# Editing a minibinder against dTDP-4-dehydrorhamnose reductase

The target was dTDP-4-dehydrorhamnose reductase from Actinomycetes, possibly a single domain of it.

Target sequence: MRAREPPASPQPTSRTAWLYGEHGQNFVATMLGLAARRSTVEVVNDQYGQPTWTHDLARLLVMLGRADKAPPGVHHATATGHTTWYGLARAAYELSGLDPDRVRPTTSAAVPRAASRPAFSVLGHARWAAAGLPVLPDWRTSLAEALQRPSFTALVHQ

Starting binder: MKLEELLEPFFELALEAFSEDEDGEVDIDIDFEEFRRLFKEADELKDDEKFYEYLFDMIASLLEAIAQGRKEEVKKMMKYFENYAEKKVKEEEQ

Computed backbone of the complex, before any changes:
Amino acid sequence: MRAREPPASPQPTSRTAWLYGEHGQNFVATMLGLAARRSTVEVVNDQYGQPTWTHDLARLLVMLGRADKAPPGVHHATATGHTTWYGLARAAYELSGLDPDRVRPTTSAAVPRAASRPAFSVLGHARWAAAGLPVLPDWRTSLAEALQRPSFTALVHQ
Amino acid sequence: MKLEELLEPFFELALEAFSEDEDGEVDIDIDFEEFRRLFKEADELKDDEKFYEYLFDMIASLLEAIAQGRKEEVKKMMKYFENYAEKKVKEEEQ
């Protein structure tokens, strides 16, 4: 068992956002699963973030682990670009061959909820690029690749 | 050194490095010096492409589980990934 230590200042740390992937429940899988049961879905269009495919993130972490050096401090381990939950759901439908107009916009104020989320959760990549390290692909490019994986295609063709 | 013996230290390092924050996202606080040391040991096995495939799947699975608040389930996954890696090595040896 390894004891957790507080970070000493020079070690790099990473933050991520809006994770999705092949190994559990996530927003993308939920939206595709609903396509079999709902003619339309309502999705908030006033919360921004950076959807991040966990497989891309795993590749990046491995690359960092193999690099000779990484800059210290907090780095944003998210896909590049940004969108809303609504934009993500539309892209997931379109890229899966479903009609993206089945996704209807709403606001976070109109949706029942347990806790508030920030309206804007976009993280910058400037330190990442300045260190000469690769940034993750644009969120839509990553999504297009992820949706070709069997776990996601199975949801579309259920 | 067997594939599962190489994967176990990576799993332990990742388990300590990933945590759920207040927003339900995952904070990643990796000891990269230790991470690099483990990669050096792995590279001495001729950079097995299967090892990195399994490592990617393991990390992705862990990230997803922790993002869903399933950290206790993750602790049980180490044995699952050890068995998974052993099974894949045997399938490739045919």
């Amino acid at each position: 068992m390894r004891a957790r230590e507080p970070p000493a200042s020079p070690q790099p740390t990473s933050r991520t956002a809006w994770l999705y992937g092949e190994h559990g429940q996530n927003f993308v899988a939920t939206m595709l699963g609903l396509a079999a049961r709902r003619s339309t879905v309502e999705v908030v269009n006033d919360q921004y973030g950076q959807p991040t495919w966990t497989h891309d993130l795993a590749r990046l972490l491995v690359m960092l682990g193999r690099a000779d050096k990484a800059p210290p401090g907090v780095h944003h381990a998210t896909a590049t670009g940004h969108t809303t939950w609504y934009g993500l759901a539309r892209a997931a439908y379109e890229l899966s061959g479903l009609d993206p107009d089945r996704v209807r916009p709403t606001t976070s104020a109109a949706v029942p909820r347990a806790a508030s989320r920030p309206a804007f959760s976009v993280l910058g990549h400037a330190r990442w690029a300045a260190a000469g390290l690769p940034v993750l692909p644009d969120w839509r490019t990553s999504l297009a690749e992820a949706l070709q994986r069997p776990s996601f295609t199975a949801l579309v063709h259920q | 050194m067997k594939l599962e013996e190489l994967l176990e230290p990576f799993f332990e390092l990742a388990l300590e490095a990933f945590s759920e924050d207040e927003d339900g996202e995952v904070d990643i606080d990796i000891d990269f010096e230790e991470f690099r040391r483990l990669f050096k040991e792995a590279d001495e096995l001729k950079d097995d492409e299967k090892f990195y495939e399994y490592l990617f799947d393991m990390i992705a699975s862990l990230l997803e589980a922790i993002a869903q608040g399933r950290k206790e389930e993750v602790k049980k996954m180490m044995k699952y990934f050890e068995n998974y890696a052993e099974k894949k090595v045997k399938e490739e040896e045919q």

All structures and binding effects described here were computed, not measured.

## Trial 1

Tyr52Leu + Asp57Glu + Glu64Leu was predicted to bind much more weakly than the starting design, the first baseline. Tyr52 had hydrogen-bonded to target Arg66, and Glu64 to target Thr54 and the backbone of Glu22, His23 and Gly24, while Asp57 only grazed His23. Leucine side chains cannot form such bonds, but the variant had no reliable pose, and no single edit could be blamed.

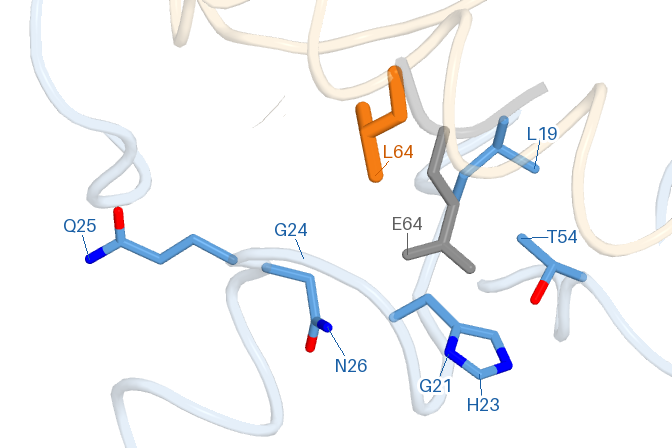
Glu64Leu near target Gly21, His23, Gly24 and Thr54, with the old side chain gray, the new one orange and target residues blue. Here and below, any dashes link polar atoms that lie close in one sampled model; the text goes by what most predictions agree on, which may be fewer bonds.

## Trial 2

Asp27Ile was expected to reduce affinity. The aspartate, on the binder's second strand, had brushed target Ser14 and Arg15. Isoleucine made no lasting contact and the binder shifted, perhaps because this polar neighborhood suited a carboxylate better.

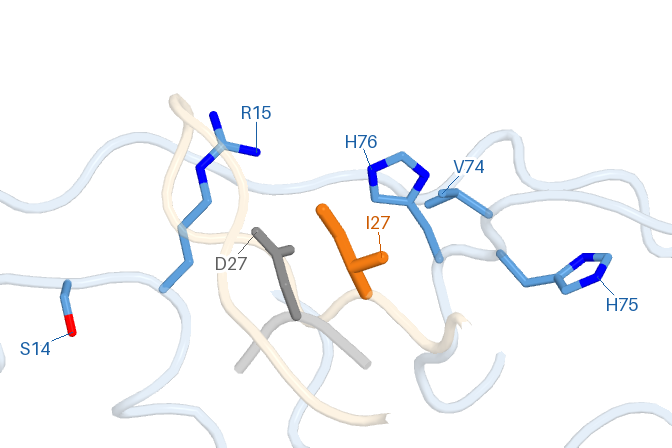
Asp27Ile near target Ser14, Arg15 and His76.

## Trial 3

Leu55Tyr came out far behind in the prediction. Leu55, on the binder's third helix, had rested against target Val62. Tyrosine left no trustworthy pose, suggesting that its bulky, polar-tipped ring fitted poorly there.

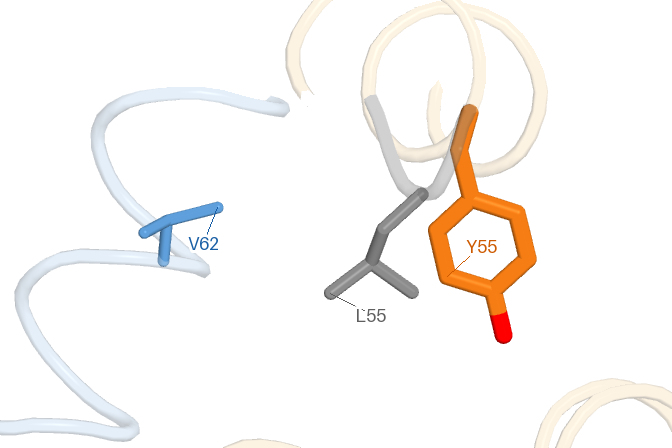
Leu55Tyr beside target Val62.

## Trial 4

With Asp29Glu, the binder was predicted to bind far more weakly. This loop residue had only skimmed target Thr13, yet lengthening it by one carbon left the placement uncertain. The contacts did not explain why.

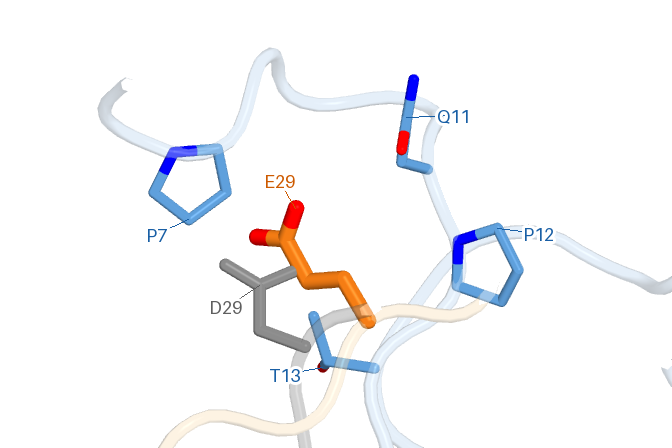
Asp29Glu, overlaid on the earlier pose, near target Pro12 and Thr13.

## Trial 5

Leu13Gln was expected to reduce affinity. Neither side chain at this first-helix position held a contact with the target. The binder nevertheless moved, gaining contacts with target Arg15 while Phe18 left target Leu61 and Tyr52 lost its bond to target Arg66. A polar residue may have disturbed the binder's own packing.

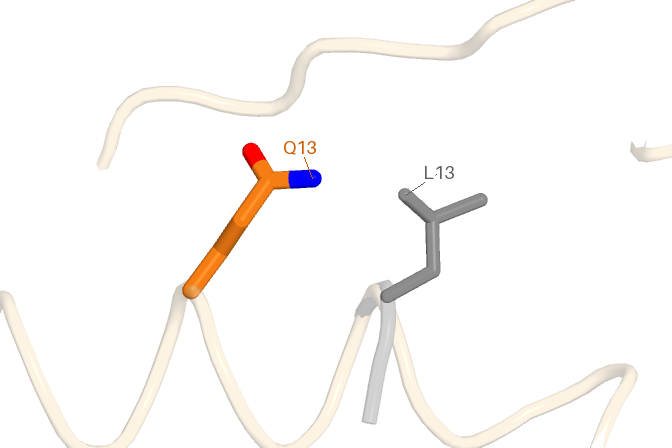
Leu13Gln, with the old binder overlaid on the new pose and no target residue close enough to draw.

## Trial 6

Glu25Asp + Phe39Trp + Ala60Lys came out behind in the prediction. Asp25 still touched target Thr16, and Trp39 added a hydrogen bond to the backbone of target Gly65. On the third helix, Lys60 traded alanine's packing on target Thr54 for a salt bridge with Glu22 and a bond to His55, but approached the like-charged Arg149. The pose shifted, and the added polar contacts evidently did not offset the costs.

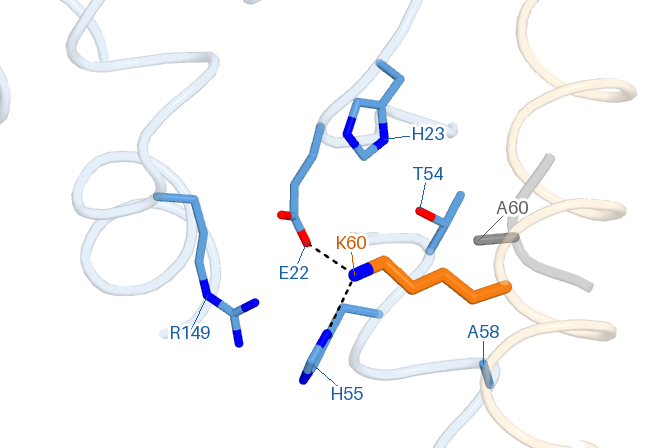
Ala60Lys near target Glu22, Thr54, His55 and Arg149.

## Trial 7

For Glu16Tyr + Glu34Tyr + Leu55Val, the prediction was much weaker binding. No dependable pose emerged. Only Leu55 had held a steady contact, with target Val62, so shortening it may have mattered, though the two tyrosines could also have contributed.

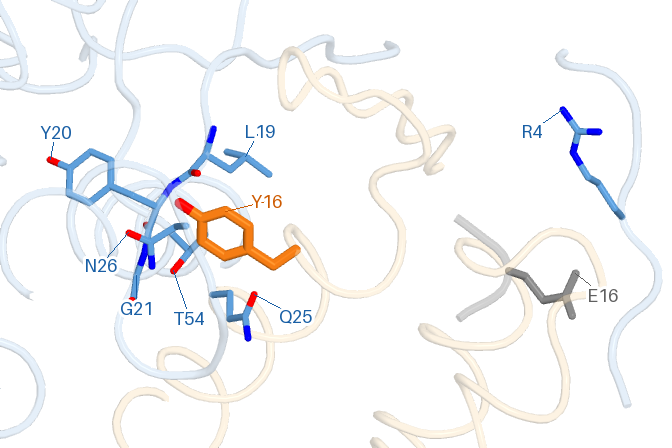
Glu16Tyr, overlaid on the earlier pose, near target Leu19, Tyr20 and Gln25.

## Trial 8

Phe32His was expected to enhance affinity and became the baseline. On the binder's second helix, phenylalanine had packed against target Leu64 and Gly65. Histidine kept Gly65, reached Lys69 and Ala70, and hydrogen-bonded to the backbone of Ala67. A ring able to donate a hydrogen bond plausibly suited this exposed helix end. Elsewhere, binder Asp27 bonded to target His76, and binder Ile28 paired backbone to backbone with target His75.

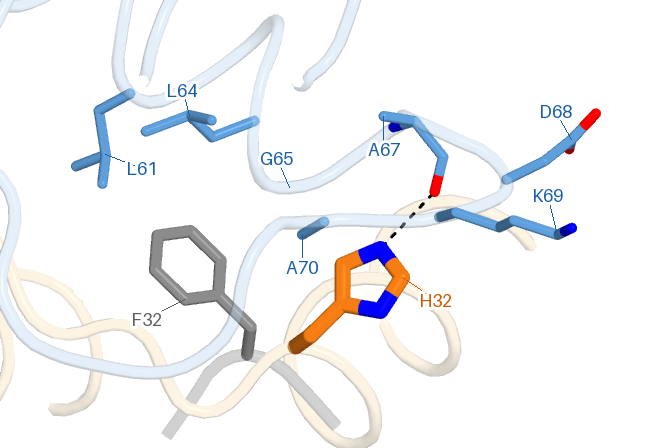
Phe32His among target Leu64, Gly65, Ala67, Lys69 and Ala70.

## Trial 9

Arg36Ile was predicted to bind far more weakly than the new baseline. This second-helix arginine had bonded to the backbone of target Arg66 and Ala67 and formed a salt bridge with Asp68. Isoleucine merely packed on target Leu64, Gly65 and Ala70, and the binder moved. Losing that polar anchor was the likely cause.

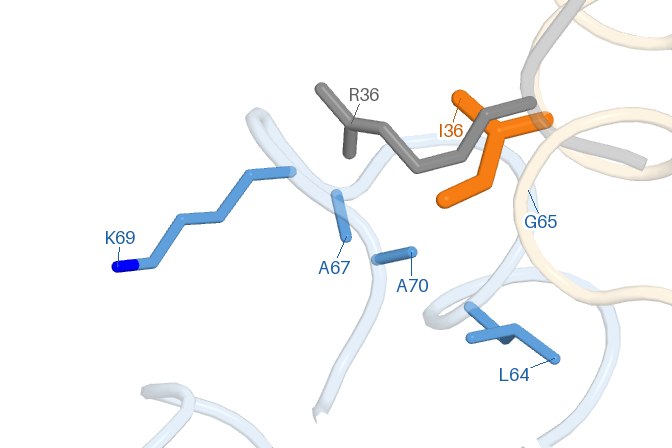
Arg36Ile near target Leu64, Gly65 and Ala70, with the old binder overlaid on the new pose.

## Trial 10

Ser61His + Glu64Gln + Gln68Ser, all on the third helix, came out behind in the prediction. His61 still leaned on target His23, and Ser68 kept the bond to target Gln25 but lost the packing. Gln64 gave up glutamate's hydrogen bonds for ones to the backbone of target Gly21 and Gln25. Binder Leu55 also left target Val62, so the cause remained unclear.

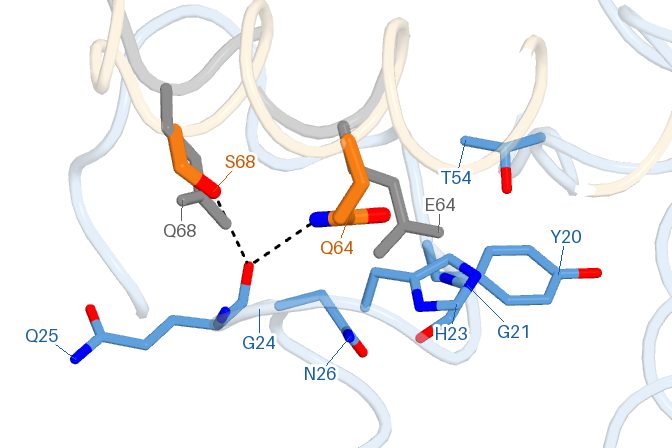
Glu64Gln and Gln68Ser near target Tyr20, Gly21, His23 and Gln25.

## Trial 11

On its own, Phe39Met was expected to reduce affinity. Methionine covered the same target residues from the second helix: Val62, Gly65 and Arg66. However, the binder's second strand exchanged its contacts with target Val74 to His76 for ones with Ser14 to Thr16, so the cost may have been indirect.

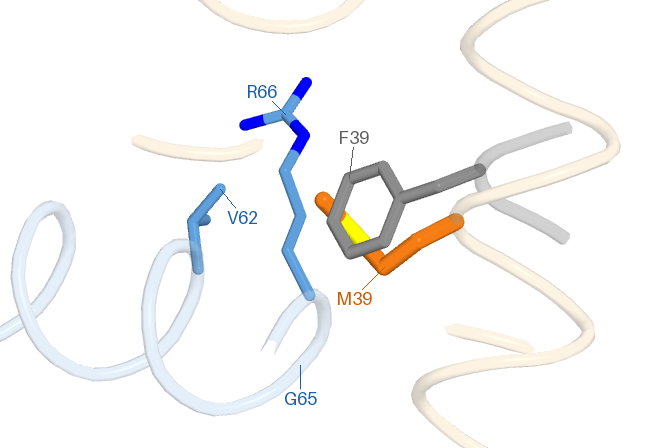
Phe39Met against target Val62, Gly65 and Arg66.

## Trial 12

Glu22Trp + Glu25Ala + Tyr52Trp fell far behind in the prediction. Position 22 still had no stable contact, and Ala25 could not keep glutamate's hydrogen bond to target His76. Trp52 lost tyrosine's bond to target Arg66 and hardly reached Val62. The pose shifted, with neither tryptophan finding a surface to cover.

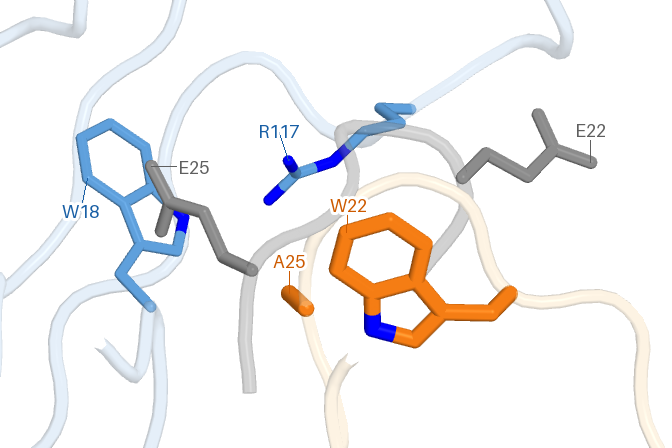
Glu25Ala and Glu22Trp near target Trp18 and Arg117, with the old binder overlaid on the new pose.

## Trial 13

Despite its conservative chemistry, Glu25Asp + Asp29Asn + Asp43Glu was predicted to bind much more weakly. Asp25 left target His76 for a salt bridge with Arg15, while Asn29 stayed on target Val74 and Glu43 still paired with target Arg66. Binder His32 and Arg36 each lost a contact, but these small changes did not readily explain so large a drop.

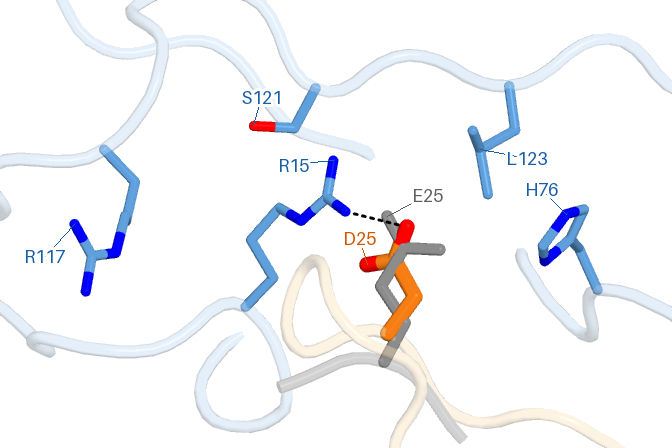
Glu25Asp near target Arg15 and His76.

## Trial 14

Arg36Met + Ile59Val + Leu63Met was expected to reduce affinity sharply. On the third helix, Val59 remained against target Ala58 and Leu61, and Met63 against target Thr54 and Leu57. Met36 lost arginine's polar bonds and only brushed the target. This echoed Arg36Ile, although the other edits may have shared the cost.

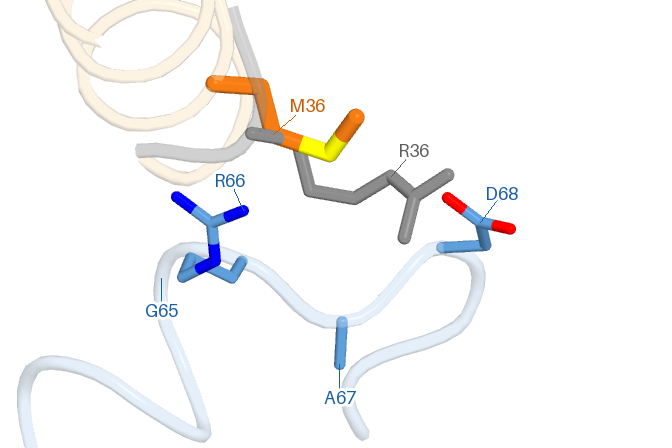
Arg36Met near target Gly65, Arg66, Ala67 and Asp68.

## Trial 15

Phe56Leu came out about level in the prediction and was not kept. From the third helix, leucine touched the same target residues, His55, Ala58, Arg59 and Val62, suggesting that an aromatic ring was unnecessary.

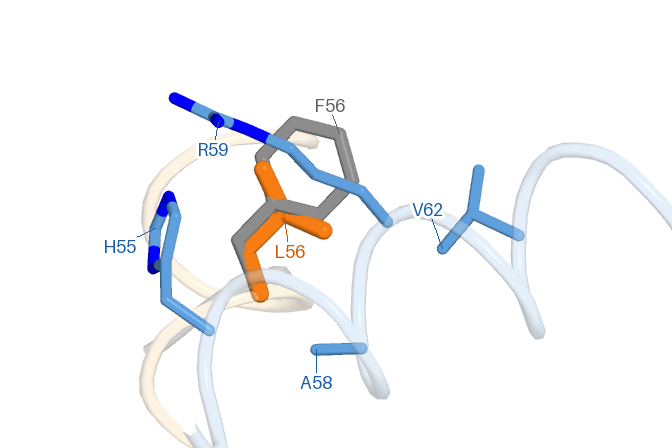
Phe56Leu against target His55, Ala58, Arg59 and Val62.

## Trial 16

Glu64His was expected to leave affinity roughly unchanged, so the baseline stayed. Histidine abandoned glutamate's hydrogen bonds and packed on target Ala17 and Leu19. In the shifted pose, binder Glu49 formed a salt bridge with target Arg66, possibly compensating. Glu64 therefore appeared replaceable.

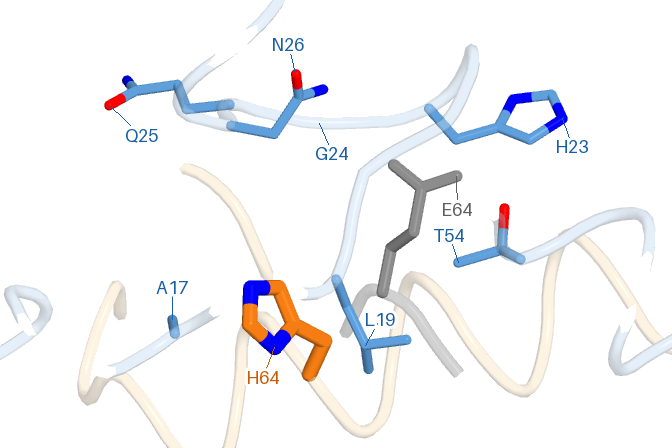
Glu64His near target Ala17, Leu19, His23 and Thr54.

## Trial 17

His32Trp + Phe39Met + Phe56Thr was predicted to bind more tightly and became the baseline. Trp32 spread over target Leu61, Leu64, Gly65 and Ala70 and bonded to the backbone of Pro71, combining a broad hydrophobic face with a hydrogen-bond donor. Met39 kept phenylalanine's partners, while the smaller Thr56 retained only target Ala58 and Arg59. Binder Ile28 gained packing on target Leu57 and Leu61. Phe39Met alone had fared worse, so its effect was either outweighed or dependent on context; neither other edit was tested alone.

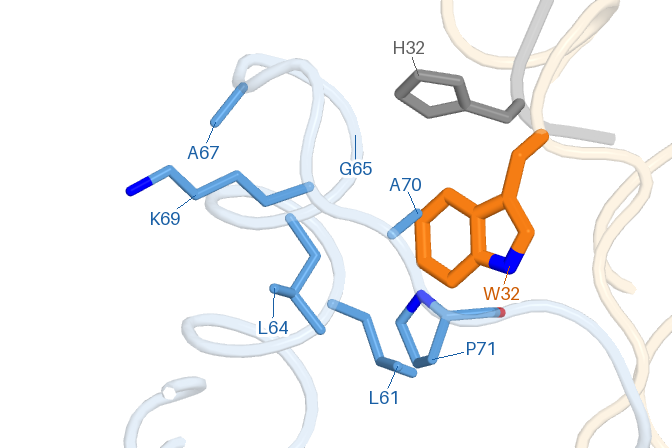
His32Trp among target Leu61, Leu64, Gly65, Ala70 and Pro71.

## Trial 18

Met58Lys was expected to reduce affinity greatly. Neither side chain at this third-helix position steadily touched the target, and the modest contact changes elsewhere offered little explanation. The charge may have upset the binder's own packing.

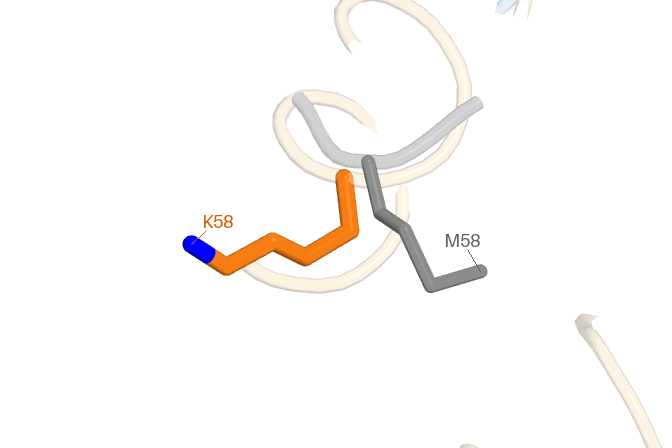
Met58Lys, with no target residue close enough to draw.

## The final design

The best design came from trial 17 and carried Phe32Trp + Phe39Met + Phe56Thr relative to the start. It was predicted to bind far more tightly than the starting binder, with a confidently modelled interface.

Final binder: MKLEELLEPFFELALEAFSEDEDGEVDIDIDWEEFRRLMKEADELKDDEKFYEYLTDMIASLLEAIAQGRKEEVKKMMKYFENYAEKKVKEEEQ

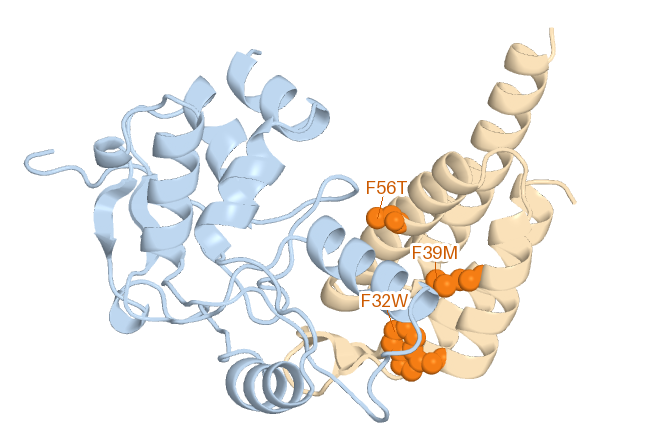
The final complex, with the target pale blue, the binder pale orange and side chains that differ from the start as orange spheres.

## What the predictions favored

The modelled interface centered on the target helix from Thr54 to Arg66, covered by hydrophobic binder residues including Phe18, Ile28, Leu55, Ile59 and Leu63. At that helix's end, the predictions favored a hydrogen-bonding ring at binder position 32 and arginine at 36, facing target Asp68. At the edges, binder Asp43 paired with target Arg66, Asp27 and Ile28 held target Val74 to His76, and Glu64 and Gln68 bonded to the target's His23 to Asn26 loop.

Binder position 56 tolerated smaller side chains, 64 tolerated histidine, and methionine at 39 was favored only alongside other edits. The predictions argued against hydrophobic replacements for Arg36 or Asp27, tyrosine at 55, glutamate at 29, and polar or charged replacements for Leu13 or Met58, even though those last two made no steady contact with the target.